Side-chain substitutions in a nanobody against a bacterial TIGR01741 family protein

The site on this bacterial TIGR01741 family protein posed a mixed chemical problem. Its helices presented aromatic and methionine side chains among charged ones, next to an acidic, glycine-containing loop, so a binder had to cover nonpolar surface without leaving buried polar groups unpaired.

Target sequence: MTFEEKQSEMYNKIANEISGMIPVEWEKVYTIAYLDDEGGEVVFNYTKPGSDELNYYTDISRDYNISEKIFDDLWMNLYYLFMNLRDLFK

Starting nanobody (VHH) sequence: EVQLVESGGGLVQPGGSLTLSCAASGSTISDYLMAWYRQAPGKKRELVAGIITSGGTYYADSVKGRFTISRDNAKNSVYLQMNSLRAEDTAVYYCAVQRPRGRLSPHWGQGTLVTVSS

Here is the predicted structure of the unmutated complex.
């Protein structure tokens, strides 16, 4: 598999993971990861159809009554995908 | 507060195998995100492997296919099976509880030394 094919596969996995974490219809997603060697931060925000209002990932568990344990597992999967993407560029 | 004690480190030849153990006390690990990190001399500590509460795993590219993380909830323990060891695997290995509270902030054990040398 070429570098470009691996990169595209990783972007698709990240997009799919974020889509699964948003329990409602959405139009746009904005995401960024701040990774260091011991940890890091992964954030995403989304808009709903017909609105430019940003909705923050930190509110999803509260707003849609998703248990924090379930959401933390999902967030960790997203974090691991970003770690794999970073490792591709090393 | 959870306490973590690593064991199983030692001297091993290249191509050899070693199993690291992490015994937890003070809390039950079944609900925790667990990981192994390592720090080689003069380098930053890095994530090696992780395991989430539902059982999904992560491995750094440098160890994929050679290392396996597992947990045994009955023994309140986490393991790292290391196969096909290389000189670059020489490091202090740390067991960690990972807590994603807006950002990932690991809580560490004291570490166990693994030396891979001829």
């Amino acid at each position: 598999m070429t570098f470009e094919e691996k990169q595209s596969e990783m972007y698709n996995k990240i997009a799919n993971e974020i889509s699964g974490m948003i329990p409602v219809e959405w139009e746009k997603v904005y995401t960024i990861a701040y990774l260091d060697d011991e940890g890091g931060e992964v954030v995403f925000n989304y808009t709903k159809p017909g609105s430019d209002e940003l909705n923050y990932y930190t509110d999803i568990s509260r707003d849609y009554n998703i248990s924090e344990k379930i959401f933390d597992d999902l967030w960790m999967n997203l974090y691991y995908l970003f770690m794999n993407l970073r490792d591709l560029f090393k | 507060e959870v306490q973590l004690v690593e064991s199983g480190g030692g001297l091993v030849q290249p191509g050899g195998s070693l199993t690291l153990s992490c015994a937890a006390s003070g809390s039950t690990i079944s609900d925790y995100l667990m990981a192994w990190y390592r720090q080689a001399p003069g380098k930053k500590r890095e994530l090696v492997a992780g395991i989430i509460t539902s059982g999904g795993t992560y491995y750094a590219d440098s160890v994929k296919g050679r290392f396996t993380i597992s947990r045994d909830n009955a023994k309140n323990s986490v393991y790292l099976q290391m196969n096909s060891l290389r000189a670059e695997d020489t490091a202090v290995y740390y067991c960690a509880v990972q807590r994603p509270r807006g950002r990932l902030s690991p809580h560490w054990g004291q570490g166990t030394l693994v030396t891979v040398s001829s």

All structures and outcomes were computed rather than measured, with each effect judged by comparing the scores of predicted interfaces. Numbering is sequential along each chain and follows no antibody scheme.

In the starting model, the binder's CDR1 and CDR2 loops lay along the target's helical face, its framework met target Asp37 and Glu38, and CDR3 spanned both regions. Each round modified the running best, initially the starting design.

Round 1 made the substitution G50A in CDR2, where the glycine only grazed target Tyr80. Predicted affinity fell, and the variant could not be placed reliably on the target. There may have been too little room beside the tyrosine for even a methyl group.

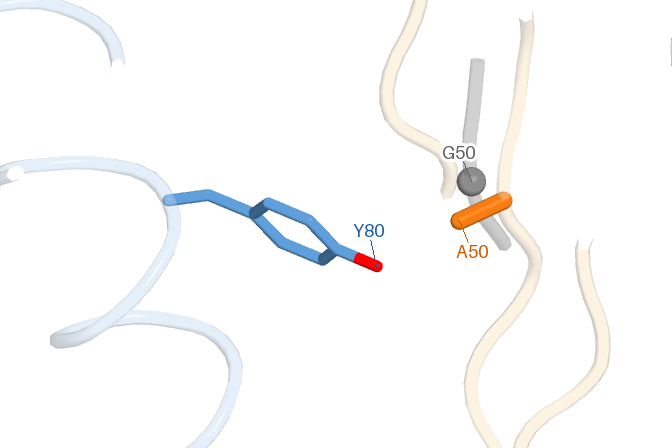
G50A beside target Tyr80, with the old side chain gray, the new one orange and target residues blue, as in all close-ups. These views use one predicted model apiece and draw its polar contacts as dashes; the discussion ignores those that don't recur across predictions.

Round 2 tested Q98R in CDR3, replacing a glutamine hydrogen-bonded to target Tyr80. The substitution was computed to be strongly unfavorable, and no dependable binding mode emerged. Although the target was acidic overall, this partly nonpolar spot probably could not accommodate a longer, charged side chain.

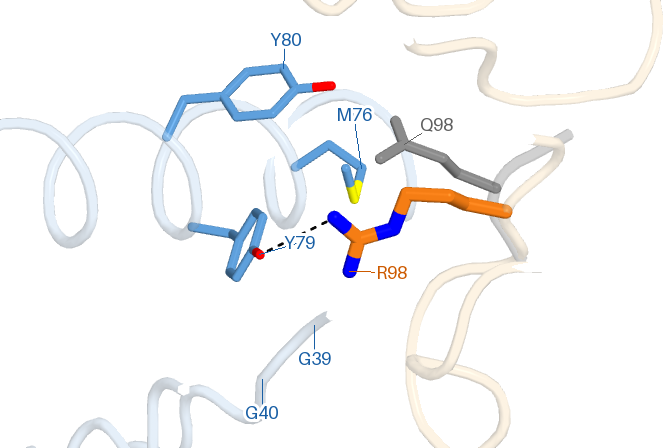
Q98R with target Gly39, Gly40, Met76, Tyr79 and Tyr80.

In round 3, S54F replaced a CDR2 serine that hydrogen-bonded to target Asp73 through both side chain and backbone. Predicted affinity was essentially unchanged, and the serine was kept. The phenylalanine preserved the backbone bond and lay against target Lys69, Ile70 and Asp73, so added packing may have offset the lost hydroxyl.

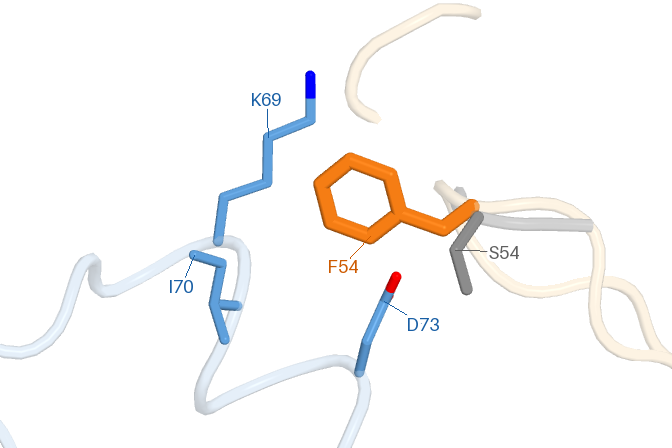
S54F with target Lys69, Ile70 and Asp73.

Round 4 introduced Q98F, exchanging the amide that bonded to target Tyr80 for an aromatic ring. The variant was far inferior by the score, and its placement was uncertain. Together with the arginine result, this suggested that the position needed glutamine's modest size, its hydrogen bond, or both.

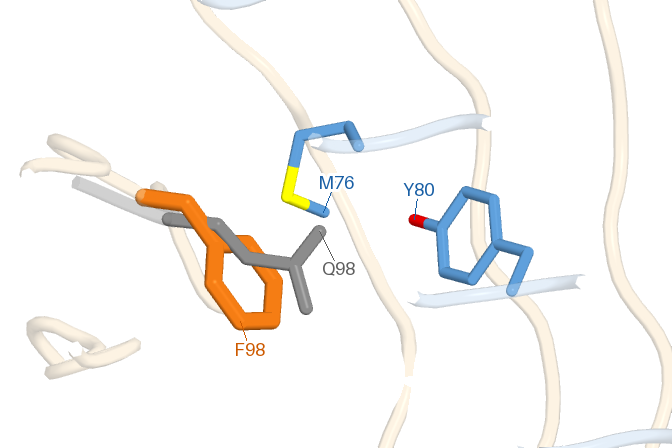
Q98F with target Met76 and Tyr80.

Round 5 combined D31W/L33F in CDR1, where Asp31 formed a salt bridge with target Lys69 and Leu33 touched target Met76. The pair was computed to be about neutral and was not retained. Trp31 hardly reached the lysine, while Phe33 met target Asp72, Asp73 and Met76. Binder Gln98 also gained contact with that methionine, but binder Arg103 lost target Asp36 and Glu41. Broader packing plausibly balanced the lost salt bridges.

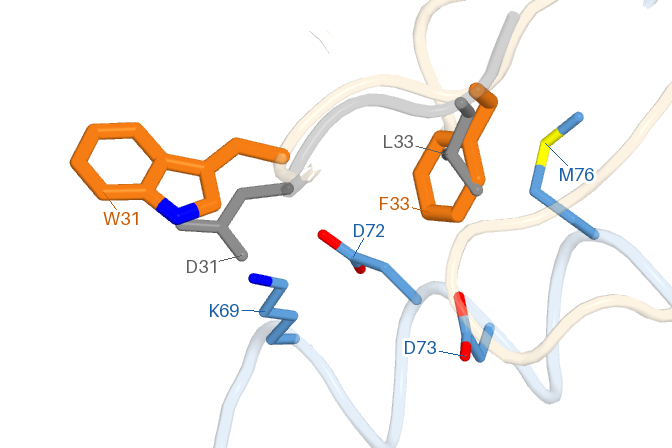
D31W/L33F with target Lys69, Asp72, Asp73 and Met76.

Round 6 applied Y58I to the CDR2 tyrosine resting on target Tyr80 and Met83. Predicted affinity fell steeply. No trustworthy complex was obtained, but a branched aliphatic side chain was probably a poor replacement for a flat ring against this helix.

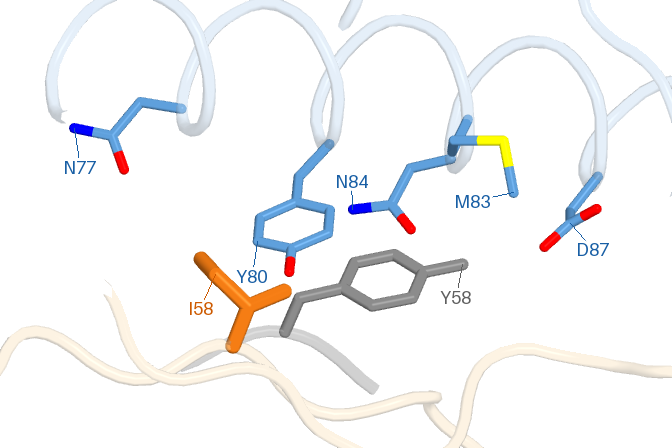
Y58I with target Asn77, Tyr80, Met83, Asn84 and Asp87.

Round 7 paired G50A/Y58F, altering the glycine near target Tyr80 and the tyrosine touching Tyr80 and Met83. The combination was computed to be strongly unfavorable and left the binding geometry unresolved. Because G50A alone had cost less, removing the tyrosine hydroxyl appeared to add a penalty, at least alongside Ala50.

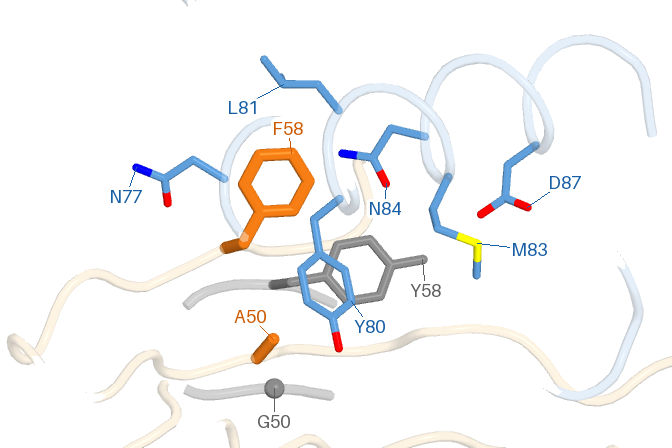
G50A/Y58F with target Asn77, Tyr80, Leu81, Met83, Asn84 and Asp87.

Round 8 examined Y58N/L104I. Binder Tyr58 contacted target Tyr80 and Met83, while Leu104 in CDR3 sat among target Gly39, Trp75, Met76 and Tyr79, its backbone hydrogen-bonded to that of target Gly40. The variant was far inferior by the score and had no reliable orientation. Loss of the ring or branching nearer the backbone at position 104 could have been responsible.

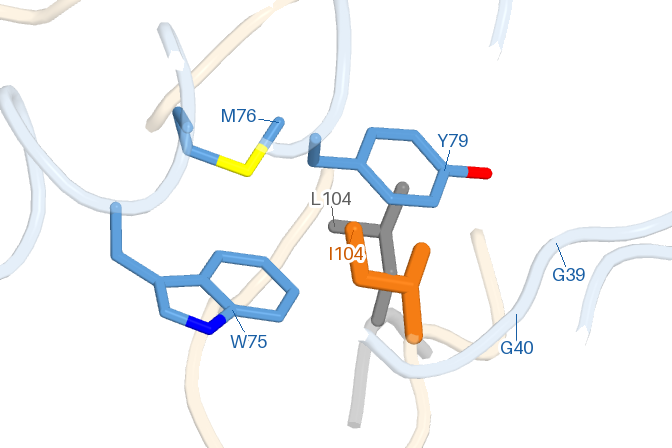
L104I with target Gly39, Gly40, Trp75, Met76 and Tyr79.

In round 9, P100D replaced the CDR3 proline lying against target Asp72, Trp75 and Met76. Predicted affinity fell sharply, with no convincing docked arrangement. A carboxylate here would likely be repelled by the target aspartate and costly to bury beside nonpolar side chains.

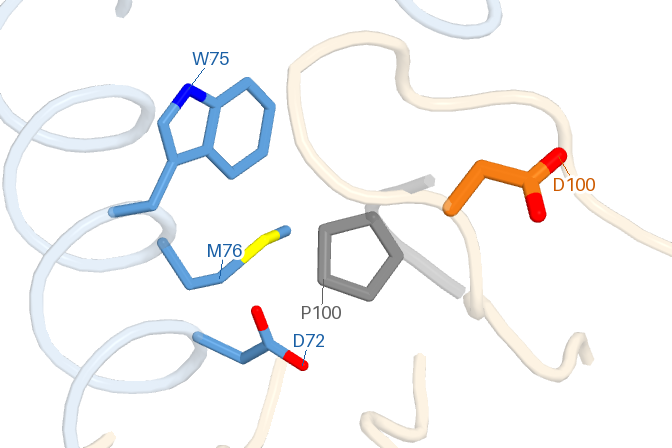
P100D with target Asp72, Trp75 and Met76.

Round 10 tried P100L at the same proline, next to target Asp72, Trp75 and Met76. Predicted affinity rose, and this variant became the running best. Leu100 touched only the aspartate and tryptophan, but binder Leu47, Gln98 and Arg103 gained contacts with target Tyr80, Met76 and Gly40, respectively. The benefit may have come from a small resettling of the interface around a residue that remained nonpolar.

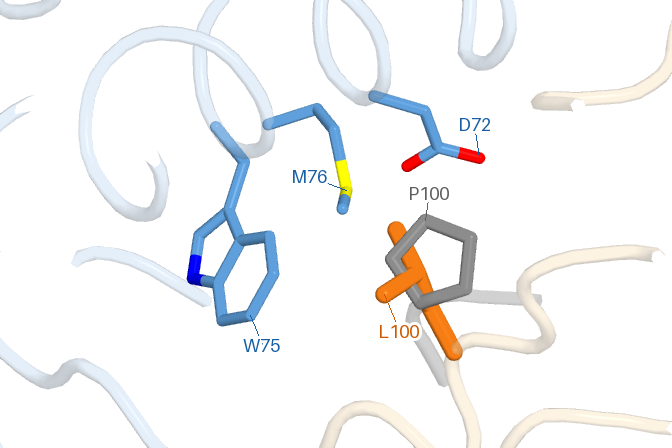
P100L with target Asp72, Trp75 and Met76.

Round 11 introduced L104R at the leucine nestled among target Gly39, Trp75, Met76 and Tyr79. This was computed to be highly unfavorable, and the complex could not be modelled with confidence. Forcing a long, charged side chain into a hydrophobic pocket was the likely cause.

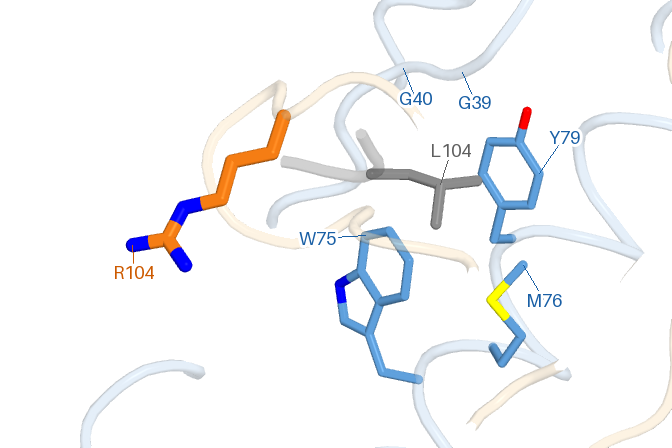
L104R, laid onto the earlier design's pose, with target Gly39, Gly40, Trp75, Met76 and Tyr79.

Round 12 tested L100Y/L104F, replacing the leucine on target Asp72 and Trp75 and the leucine in the adjoining pocket. The pair was far inferior by the score. Tyr100 hydrogen-bonded to target Tyr57 and kept Trp75 but left Asp72. Phe104 retained its backbone bond yet lost target Trp75, and binder Gln98 lost target Met76. The rings may have been too bulky to seat well, although their effects were not separated.

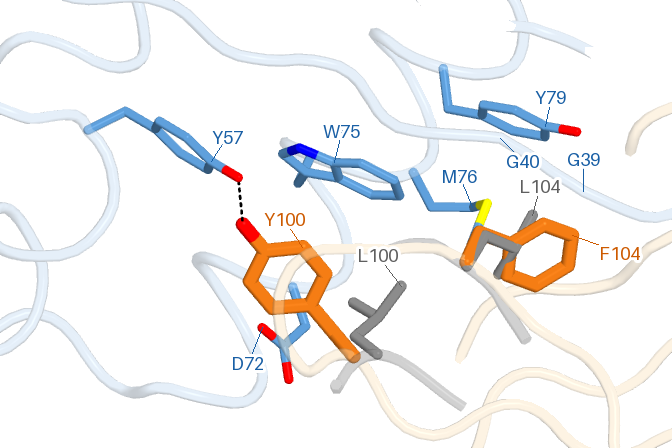
L100Y/L104F with target Gly39, Gly40, Tyr57, Asp72, Trp75, Met76 and Tyr79.

Round 13 combined S54I/Y58N. In the running best, Ser54 bonded to target Asp73, and Tyr58 touched target Tyr80, Met83 and Asn84 while hydrogen-bonding to Asp87. Predicted affinity fell. Ile54 kept only the backbone bond, and Asn58 reached only target Tyr80. These losses apparently outweighed any relief from binder Asp61 no longer lying near the like-charged target Asp87.

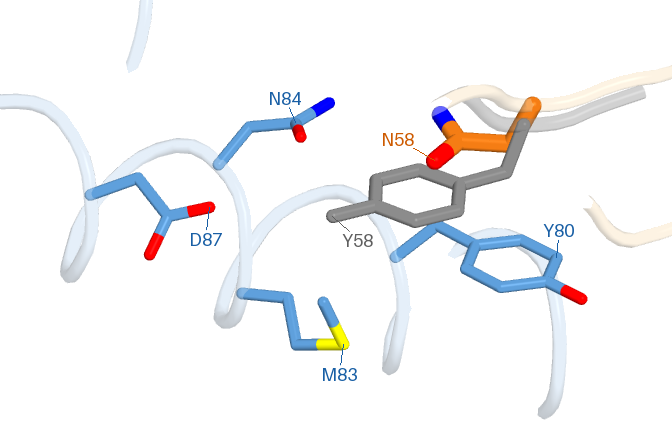
Y58N with target Tyr80, Met83, Asn84 and Asp87.

In round 14, R103N replaced the CDR3 arginine that formed a salt bridge with target Asp36 and lay over Gly40 and Glu41. The substitution was computed to be strongly unfavorable. Asn103 merely brushed target Gly40, and binder Leu47, Gln98 and Trp108 lost their packing against target Tyr80, Met76 and Glu38, respectively. Asparagine was probably too short to secure this edge of the site.

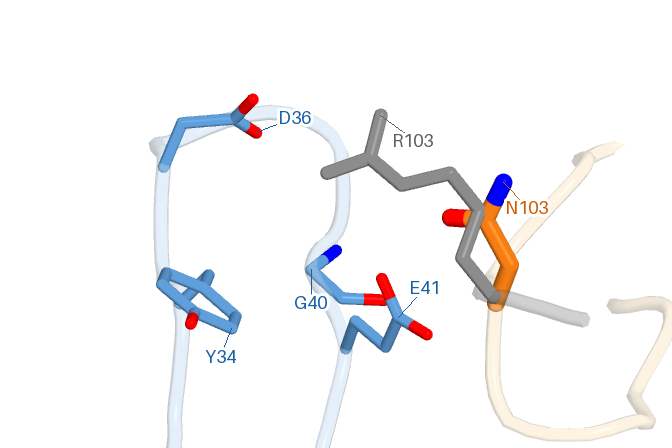
R103N with target Tyr34, Asp36, Gly40 and Glu41.

Round 15 made L104H, again at the leucine contacting target Gly39, Trp75, Met76 and Tyr79. A large fall in predicted affinity followed, without a well-defined binding mode. The polar ring presumably matched this pocket poorly in both shape and chemistry.

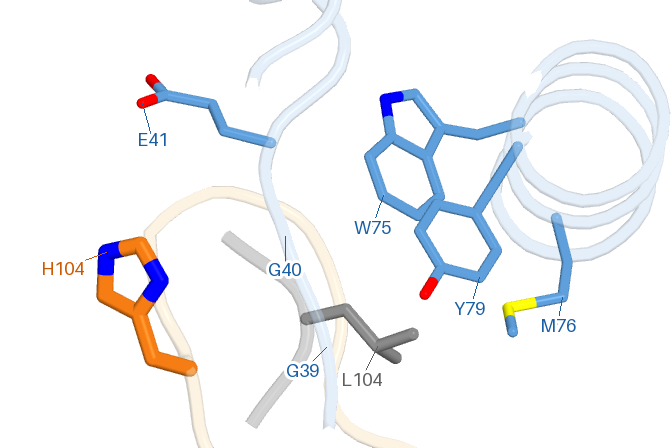
L104H, laid onto the earlier design's pose, with target Gly39, Gly40, Glu41, Trp75, Met76 and Tyr79.

Round 16 applied L100P/P106H in CDR3, where Leu100 touched target Asp72 and Trp75 and Pro106 rested on target Glu38. The variant was superior by the score and became the running best. The restored Pro100 kept the leucine's partners, His106 hydrogen-bonded to the backbone of target Glu38, and binder Gln98 exchanged its contact with target Met76 for its original bond to Tyr80. Since this design differed from the start only by P106H, the gain over the start belonged to the histidine, plausibly through its new hydrogen bond.

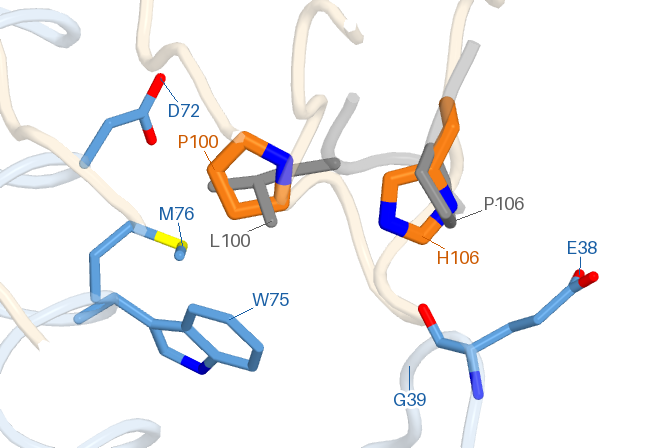
L100P/P106H with target Glu38, Gly39, Asp72, Trp75 and Met76.

Round 17 examined S54T/Y58A, changing the serine bonded to target Asp73 and the tyrosine spanning target Tyr80, Met83, Asn84 and Asp87. Predicted affinity fell substantially. Thr54 preserved the serine's hydrogen bonds, whereas Ala58 retained only target Tyr80. In the binder framework, Leu47 lost a backbone bond to target Asp37, and Asp61 lost packing against target Asp87. Removal of the ring was the likelier cause, though it was not tested alone.

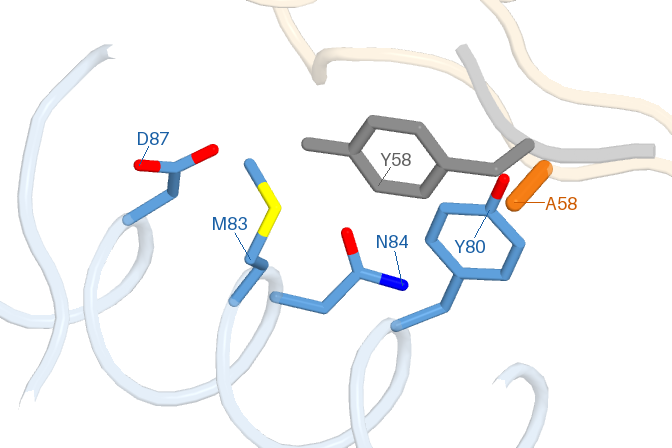
Y58A with target Tyr80, Met83, Asn84 and Asp87.

Round 18 paired G50E/H106W, at the glycine skimming target Tyr80 and the histidine bonded to the backbone of target Glu38. The result was computed to be highly unfavorable, and the binder's position was uncertain. Crowding by the glutamate or loss of the histidine's bond could each have contributed.

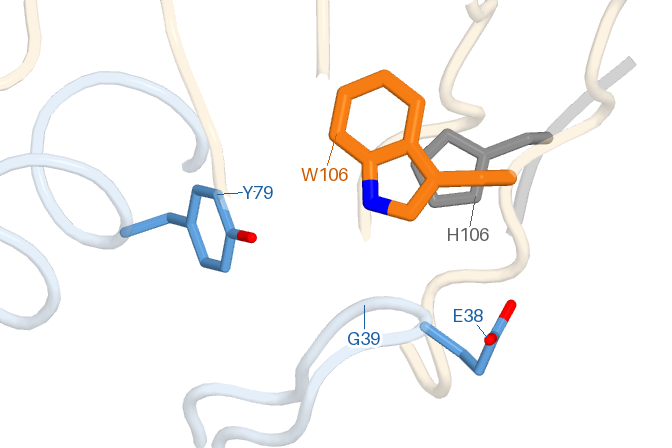
H106W with target Glu38, Gly39 and Tyr79.

Round 19 tested Y58H/R103Y. Binder Tyr58 contacted target Tyr80, Met83, Asn84 and Asp87, while binder Arg103 paired with target Asp36 and touched Glu41. Predicted affinity rose, and both substitutions entered the running best. Tyr103 hydrogen-bonded to target Asp36 and covered Gly39, Gly40 and Glu41. His58 touched only target Tyr80, and the same framework contacts were lost as in round 17. A flat ring lying over the exposed glycines may have outweighed these losses, but neither substitution was isolated.

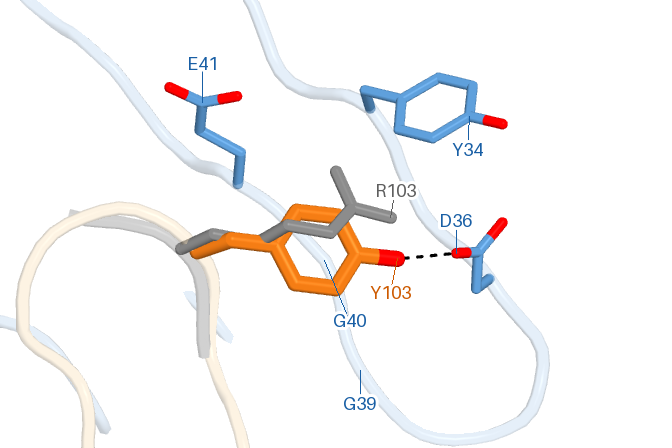
R103Y with target Tyr34, Asp36, Gly39, Gly40 and Glu41.

The best design overall came from round 19. It carried Y58H/R103Y/P106H, was far superior to the start by the score, and had a confidently predicted interface.

Final sequence: EVQLVESGGGLVQPGGSLTLSCAASGSTISDYLMAWYRQAPGKKRELVAGIITSGGTHYADSVKGRFTISRDNAKNSVYLQMNSLRAEDTAVYYCAVQRPRGYLSHHWGQGTLVTVSS

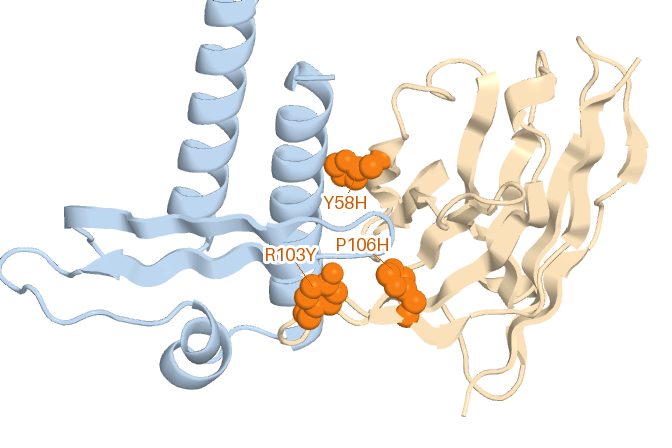
The final complex, with the target pale blue, the binder pale orange and the side chains that differ from the start as orange spheres.

Taken together, the predictions favored a closely fitted nonpolar center ringed by polar contacts. The center called for binder Leu104 against target Trp75, Met76 and Tyr79, proline or leucine at position 100, and Gln98 and Gly50 beside target Tyr80. At the acidic loop, they favored His106 as a backbone hydrogen-bond partner and a residue at 103 long enough to reach target Asp36, either tyrosine or arginine, while framework Tyr37 and Arg45 held target Glu38. Along the helix, every running best had a polar aromatic residue, tyrosine or histidine, at 58. In the final model, binder Thr53 and Ser54 bonded to target Asp73, although position 54 had tolerated phenylalanine, and salt bridges joined binder Asp31 to target Lys69 and binder Arg101 to target Glu68 and Asp72.

The predictions disfavored arginine at binder positions 98 and 104, aspartate at 100, rings at 98 or 104, enlargement of Gly50, a short side chain at 103, and nonaromatic residues at 58, though some of this evidence came from paired substitutions. Despite the target's acidity, they favored local fit over added positive charge in the nonpolar center.